Scientist: The surface in question is a patch of helix, strand and loop on an FeS cluster biogenesis domain-containing protein, covered by two helices of a 94-residue minibinder.

The target reads: MELLLTEEAKEKLQNQINEGEQVLLDIEDGDGPFADSLVTCQLDTSFRLIIVKKNTTKDLSLYTEKVKTPIGVIWIKKSALIYMDNPTTIAVEPTYKSLQLKGASGLLKGNLQIMHAE

The starting binder reads: GKHFSIEKIKEFLKLIFREIRHLENSDDDEDRKLEKVLKKAKKSLAKHYLKAIDSDSGSFDHKEIVKIAKKIKNYSKKHNSDSHVAKILDLLIQ

Here is the predicted structure of the unmutated complex.
């Protein structure tokens, strides 16, 4: 799996990552240590980035796909890989300057949110 | 019955996901109903896909997948909708 960042996406993400933090590409599918129990009882499948602190105690075992990128390693959730093209790109939307996730077969997420986890 | 390769199941899941993304912005009540059907189908298919890759299975017979595809196709016909997902599923089931 190859995950590309445009130069503008690289710059936006680099500013939000502290030394030693881990970056996860997540899908909100009701599974994992970051699932919200009130939201996860439904059939939601929304992509997001999660920035995890260096000393996290969370079980990250669902994030099995290691990908090298210009901003470092990003770990991708196994279930997120189902929907991703190779390559998938993180880009910046020109009107609102939000992050987007997209591939050859189209837009995966129009406003890719960043969650800063404990 | 029909047999679906792991690659075909992934293709179905990608198509279902994209149709759901298309429908999320609609104010149409019928699009809300189709969205719910597709979300349920996606959850079931994703569960089968993850089980299949864990067991190292190359293909499997998925009568539940065929039922879901028929439900999506019948919904599209009933509402005179030419859903891209329903059309592709119909071609792939043949």
């Amino acid at each position: 799996m190859e995950l590309l960042l445009t130069e503008e996406a690289k710059e936006k993400l680099q500013n939000q990552i502290n030394e030693g933090e881990q970056v996860l590409l997540d899908i909100e599918d009701g599974d994992g240590p970051f699932a919200d129990s009130l939201v996860t009882c439904q059939l939601d499948t929304s992509f997001r980035l999660i920035i995890v602190k260096k000393n996290t105690t969370k079980d990250l075992s669902l994030y099995t796909e290691k990908v090298k990128t210009p901003i470092g390693v990003i770990w991708i959730k196994k279930s997120a890989l189902i929907y991703m093209d190779n390559p998938t790109t993180i880009a910046v939307e020109p009107t609102y300057k939000s992050l987007q996730l997209k591939g050859a077969s189209g837009l995966l997420k129009g406003n890719l949110q960043i969650m800063h986890a404990e | 019955g029909k047999h679906f390769s792991i690659e075909k199941i992934k293709e179905f899941l990608k198509l279902i996901f994209r149709e759901i993304r298309h429908l999320e912005n609609s104010d149409d009540d019928e699009d809300r109903k189709l969205e719910k059907v597709l979300k349920k189908a996606k959850k079931s298919l994703a569960k089968h896909y993850l089980k299949a890759i864990d067991s190292d299975s190359g293909s499997f017979d998925h009568k539940e997948i065929v039922k879901i595809a028929k439900k999506i196709k019948n919904y599209s016909k009933k509402h005179n909708s030419d859903s891209h997902v329903a059309k592709i599923l119909d071609l792939l089931i043949q």

Colleague: Every structure and binding outcome here is a prediction, with no measured affinity behind it. Each design makes swaps in the binder and is compared with the parent, the best design so far.

Scientist: Take L13->E with K42->R. In helix 1, L13 rests on target I82; in helix 2, K42 lies against target T45 and Y83. Is the pair favorable for binding?

Colleague: No, it is predicted to be very unfavorable, and no reliable pose emerges. Pressing a charged glutamate against greasy I82 is a plausible cause, though the arginine may contribute.

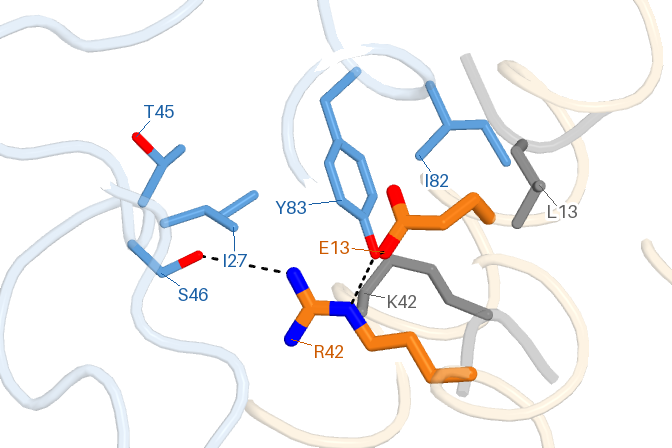
L13->E and K42->R near target T45, I82 and Y83, with old side chains gray, new ones orange and target residues blue. In every panel, a dashed line is a polar contact in that particular model; a bond that most other predictions lack is treated as absent in the text.

Scientist: Next come K10->Y, K14->N and A46->L. K10 touches target I82, K14 meets target Y83 and forms a salt bridge with D85, and A46, in helix 2, grazes I82 and Y83. True or false: this binds less well than the parent.

Colleague: True, far less well in the prediction, with no trustworthy placement. Asparagine cannot keep the salt bridge and leucine may crowd the interface, but this design cannot separate the causes.

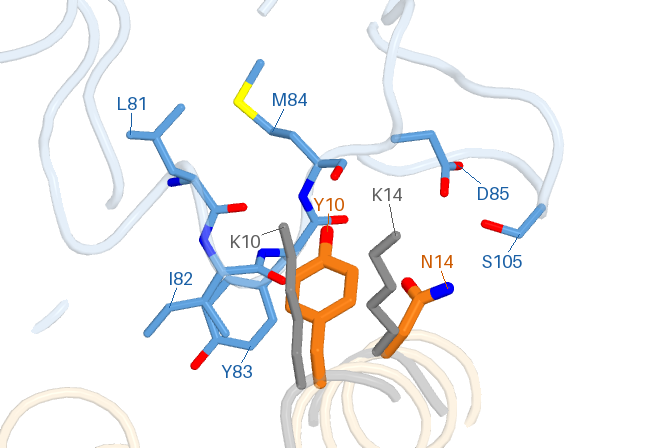
K10->Y and K14->N, laid onto the parent's pose, near target I82, Y83 and D85.

Scientist: Which way does affinity move with A46->M and I53->E? A46 skims target I82 and Y83, while I53, further along helix 2, leans on target K78.

Colleague: Sharply downward, as modelled, and the pose is uncertain. Glutamate might seem suited to a lysine, but it gives up isoleucine's nonpolar contact. Methionine may also be too large for position 46.

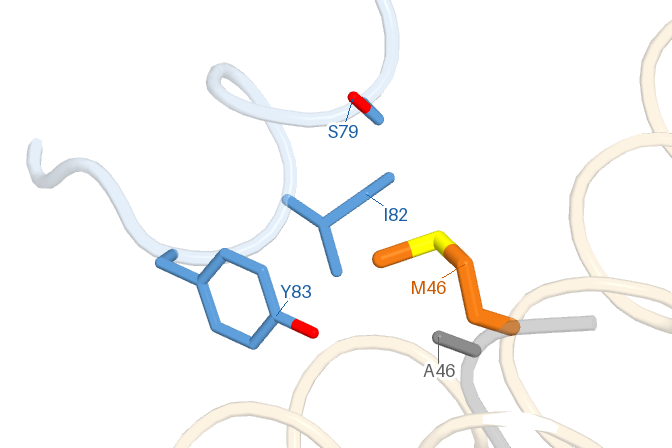
A46->M beside target S79, I82 and Y83.

Scientist: How would F17->I alone change engagement? That helix 1 ring sits against target F47, Y83 and L108.

Colleague: It is predicted to weaken it greatly, leaving no dependable pose. Isoleucine is hydrophobic too, so greasiness seems insufficient. This cluster probably needs the reach and flat face of an aromatic ring.

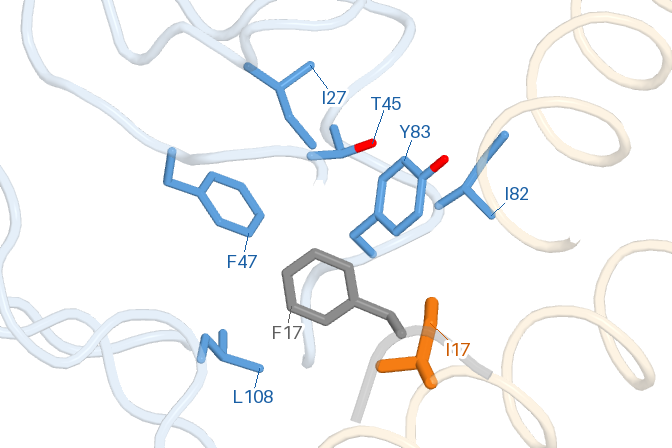
F17->I among target F47, Y83 and L108.

Scientist: Do K10->Q and E35->A make the binder less effective? K10 lies on target I82, and E35, in helix 2, has no lasting target contact.

Colleague: No, it is predicted to be more effective, and this becomes the parent. Q10 hydrogen-bonds to the backbone of target I82, while A35 stays clear. Binder L50 gains contact with target K78, and binder E24 comes near the like-charged target D44. The new hydrogen bond may explain the gain, but neither swap appears alone.

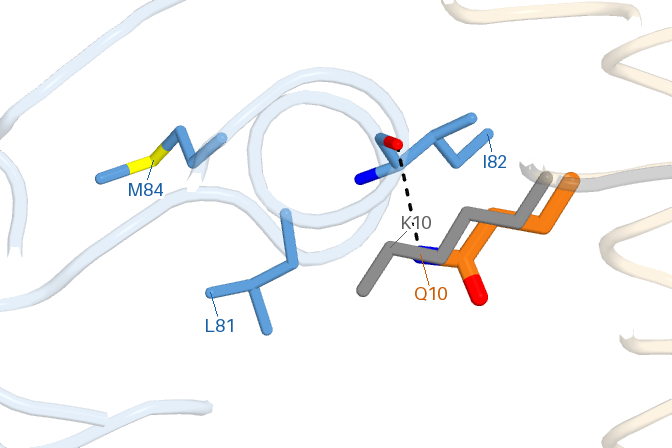
K10->Q beside target L81, I82 and M84.

Scientist: In what direction, if any, would R18->F move binding? In the parent, this helix 1 arginine touches target S105.

Colleague: Upward, by prediction, so F18 is carried forward. The ring keeps S105 and extends over target G106 and L108, although binder K42 loses touch with target T45. Glycine leaves the strand's backbone exposed and leucine offers a nonpolar surface, which likely suits a flat ring.

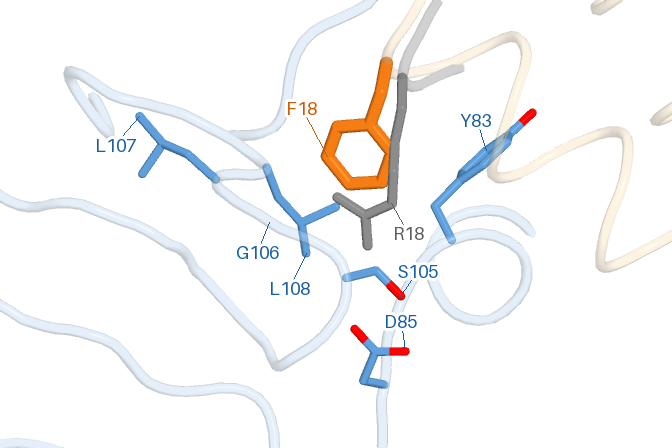
R18->F near target S105, G106 and L108.

Scientist: Would L13->F with K36->W be favorable? L13 contacts target I82, whereas K36, in helix 2, holds nothing on the target.

Colleague: No, the computed result is much worse. F13 reaches target I82 and Y83, W36 finds target L43, and binder K14 now presses on target D85. Binder Q10 shifts its backbone hydrogen bond from target I82 to L81. The extra bulk may push the binder out of register, so added contacts need not mean a better fit.

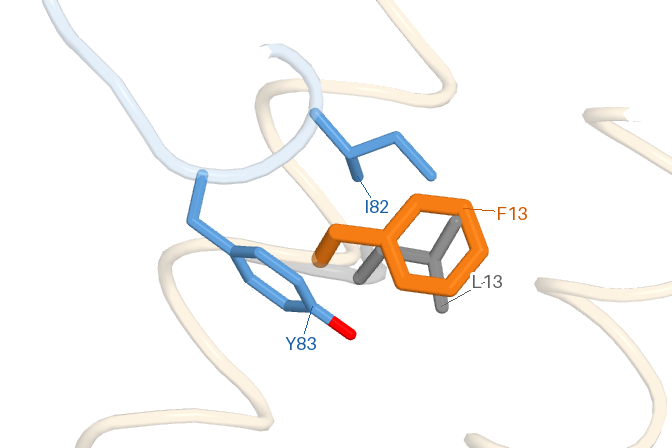
L13->F beside target I82 and Y83.

Scientist: Now F17->Q and E24->I, both in helix 1. F17 nestles among target F47, Y83 and L108, and E24 sits near the negative target D44. True or false: binding falls below the parent's.

Colleague: True, it is expected to fall far below. Q17 hydrogen-bonds to target T45 and touches Y83, but leaves F47 and L108. Binder I24 and I20 meet target L43, binder R21 pairs with target D44, and binder K14 bonds to target M84's backbone. However, binder F18 slips off target S105 and G106. Those additions, and removing the repulsion, apparently cannot replace the ring at 17.

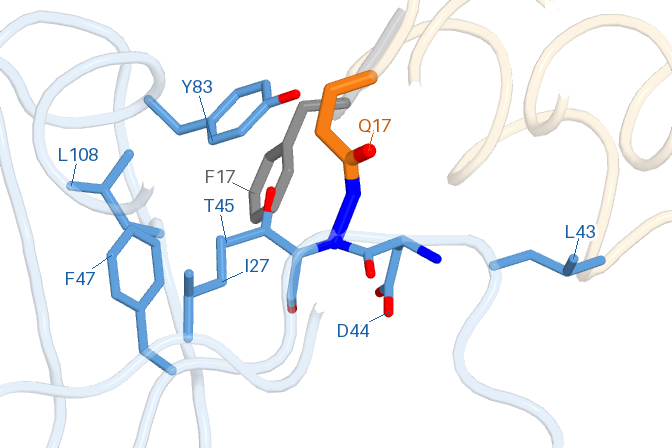
F17->Q near target T45, F47, Y83 and L108.

Scientist: Where does affinity go with H84->R? H84 is in helix 4, without a regular partner on the target.

Colleague: Nowhere much; predicted affinity stays about level and the parent stands. Arginine finds no partner either, probably because this position lies outside the interface.

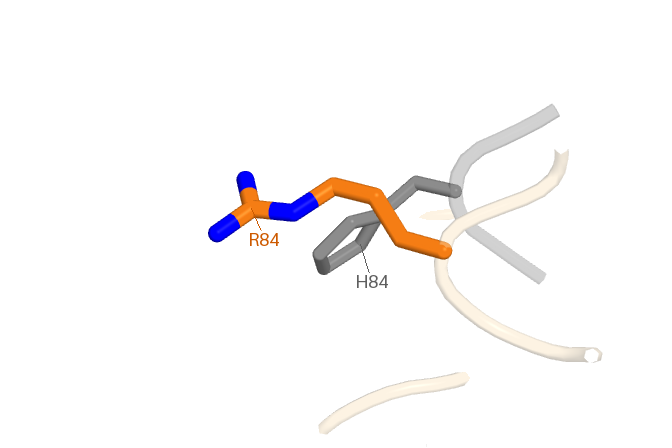
H84->R, with the parent laid onto the new pose and no target residue close enough to draw.

Scientist: How does engagement change if H84->R comes with F12->A, in helix 1? Neither old residue has a stable target contact.

Colleague: It strengthens in the model, and both swaps enter the parent. Neither new residue engages the target, so contacts don't explain it. Since H84->R alone was neutral, the gain points to F12->A or the combination, perhaps through how the binder's helices settle together.

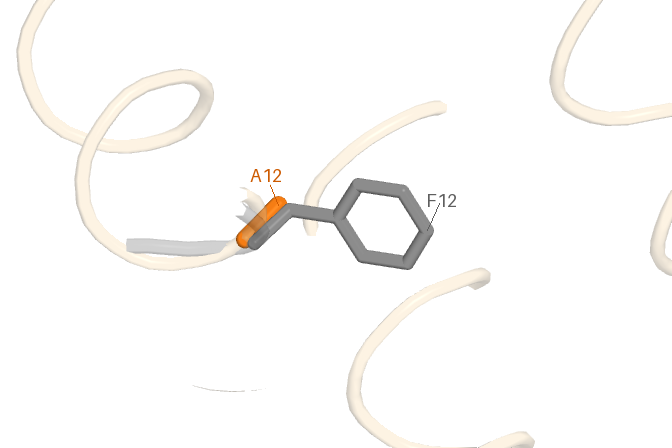
F12->A, with no target residue near enough to show.

Scientist: Consider R21->Q, K43->N and S57->K. R21, in helix 1, hydrogen-bonds to the backbone of target L107 and L108 and lies against L108. K43 in helix 2 and S57 in a loop make no firm contact. Is the binder less effective?

Colleague: No, it is predicted to be about equally effective, and the parent is unchanged. Q21 keeps the backbone bonds but loses the packing, while N43 and K57 remain unengaged. This stretch of target backbone seems to accept a neutral hydrogen-bond partner as readily as a charged one.

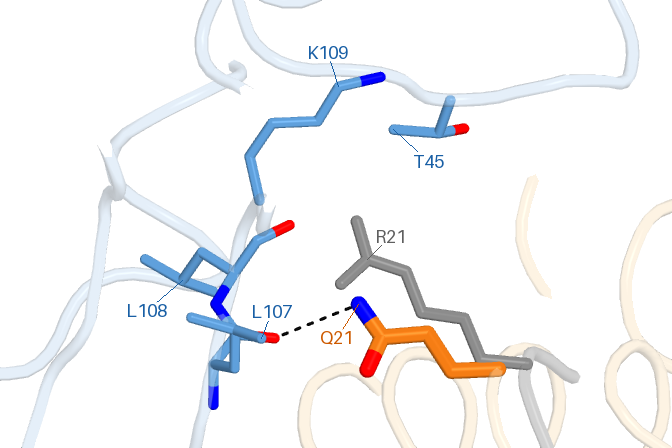
R21->Q beside target L107 and L108.

Scientist: Would G58->T in a loop and S83->K in helix 4 move binding either way? Neither position keeps contact with the target.

Colleague: Predicted binding stays roughly put, so neither is kept. Both new side chains remain off the target, which probably explains it. Binder I20 picks up target D44 without evident benefit.

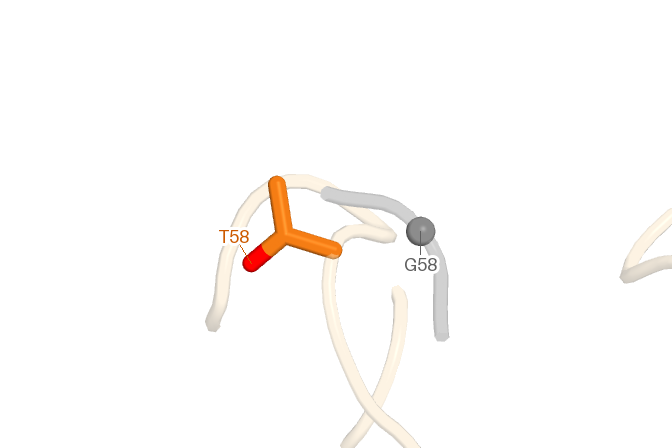
G58->T, with no target residue within drawing range.

Scientist: Is A46->L favorable on its own? The alanine only brushes target I82 and Y83.

Colleague: No, it is strongly unfavorable in the prediction. Leucine still only brushes them, while binder L50 loses target I82 and binder I53 loses target K78. It probably wedges helix 2 away. That fits the earlier setbacks involving leucine or methionine here: a light contact need not mean spare room.

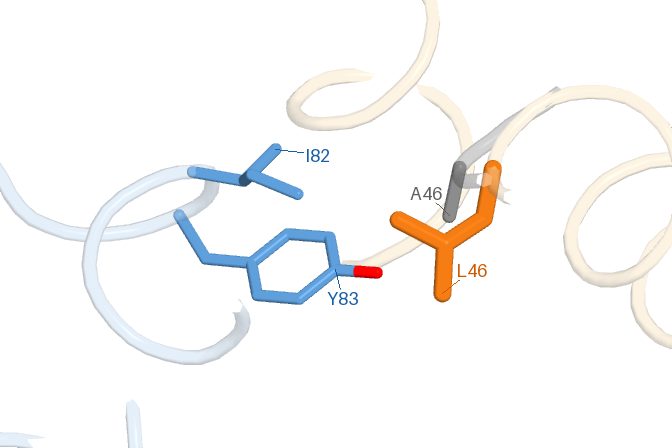
A46->L facing target I82 and Y83.

Scientist: Take K43->N in helix 2 with N80->G in a loop, neither in steady touch with the target. True or false: the binder now binds less well.

Colleague: False; it is modelled to bind about as well, and the parent stays. N43 just grazes target Q42 and G80 makes no lasting contact, likely too little to matter.

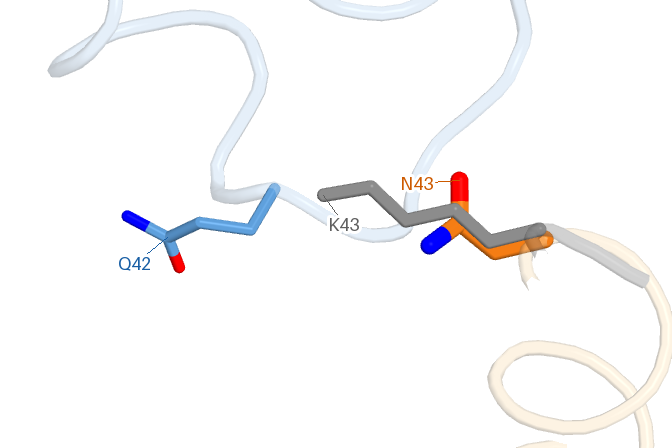
K43->N near target Q42.

Scientist: Which direction does affinity take with K14->H and L50->S? K14 lies on target Y83 and pairs with D85. L50, in helix 2, spans target K78, S79 and I82.

Colleague: Steeply downward, by prediction, with no convincing pose. Histidine is shorter and mostly uncharged, a poor partner for D85, and serine removes most of leucine's nonpolar surface. Either loss could be responsible.

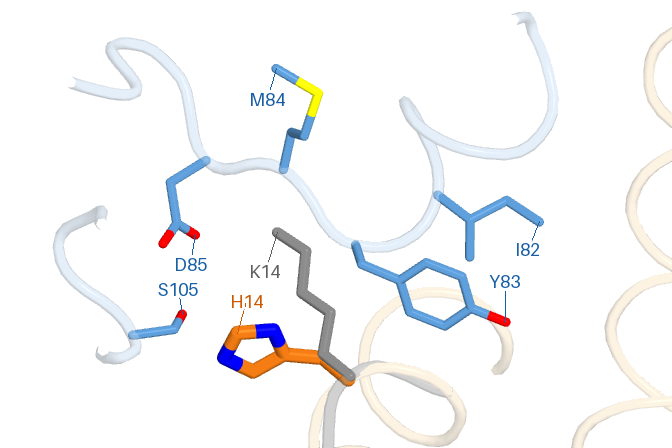
K14->H, laid onto the parent's pose, near target Y83 and D85.

Scientist: What do E7->A, R21->Q and V85->M do to engagement? R21 bonds to the backbone of target L107 and L108 and rests on L108. E7 in helix 1 and V85 in helix 4 have no persistent contact.

Colleague: They are predicted to strengthen it, giving a new parent. Q21 retains only the bond to L107, and A7 and M85 stay off the target, so the contacts offer no explanation. R21->Q was also in an earlier neutral design, which hints at the other swaps without isolating either.

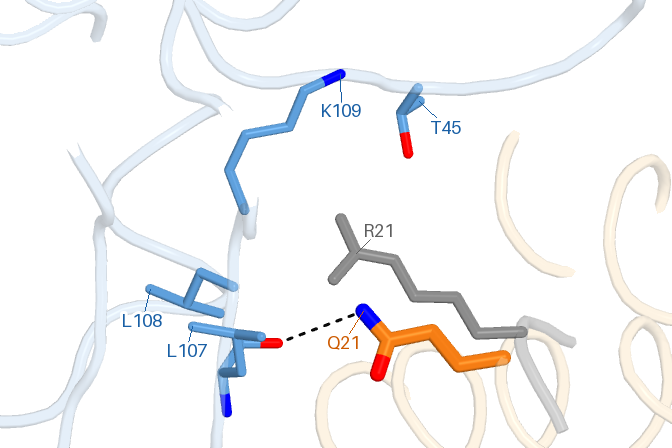
R21->Q near target T45, L107 and L108.

Scientist: Do F17->I, K42->R and Y49->F leave the binder less effective? F17 contacts target F47, Y83 and L108. K42 lies against target T45 and Y83, hydrogen-bonding to T45. Y49, in helix 2, covers target I82.

Colleague: Yes, much less effective as computed, so they are dropped. R42 keeps its packing, forms a salt bridge with target D44 and hydrogen-bonds to Y83, and F49 still covers I82. But I17 touches T45 and Y83 while missing F47 and L108, and binder Q21 loses target L107. Losing the ring is the likeliest cause, since F17->I alone was so damaging.

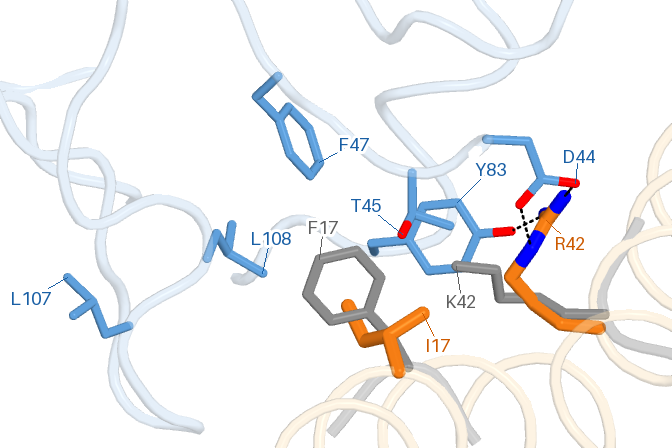
F17->I and K42->R near target D44, T45, F47, Y83 and L108.

Scientist: Which design comes out best overall?

Colleague: The one carrying E7->A, K10->Q, F12->A, R18->F, R21->Q, E35->A, H84->R and V85->M. It is predicted to bind far better than the start, with a confidently modelled interface.

Its sequence is: GKHFSIAKIQEALKLIFFEIQHLENSDDDEDRKLAKVLKKAKKSLAKHYLKAIDSDSGSFDHKEIVKIAKKIKNYSKKHNSDSRMAKILDLLIQ

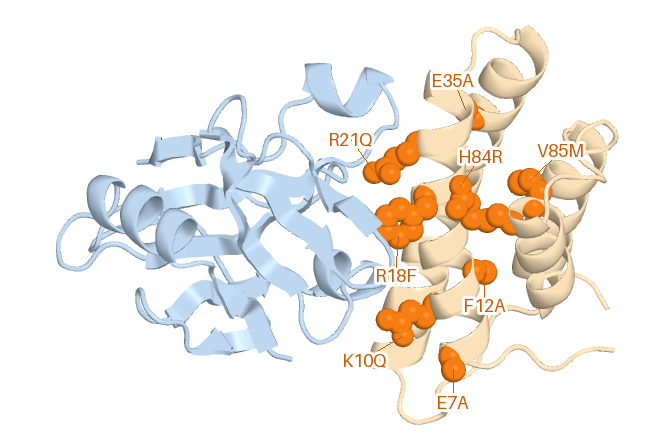
The final complex, with the target pale blue, the binder pale orange and side chains that differ from the start as orange spheres.

Scientist: So what does this target want from a binder?

Colleague: The predictions favor aromatic rings at binder positions 17 and 18: F17 against target F47, Y83 and L108, and F18 across target S105, G106 and L108. They also favor a small residue at 46, which seems to let helix 2 lie close.

The support for the rest comes from combined swaps or contacts alone. Binder L13, Y49, L50 and I53 supply nonpolar cover for target I82 and K78. Binder K14 and D54 offer opposite charges to target D85 and K78, while binder Q10 and Q21 hydrogen-bond to target backbone and binder K42 to target T45.

The predictions argue against replacing the ring at 17 or enlarging 46, and more tentatively against charge or bulk at 13 and polar residues at 50 or 53. New contacts at the rim do not appear to make up for disturbing that central fit.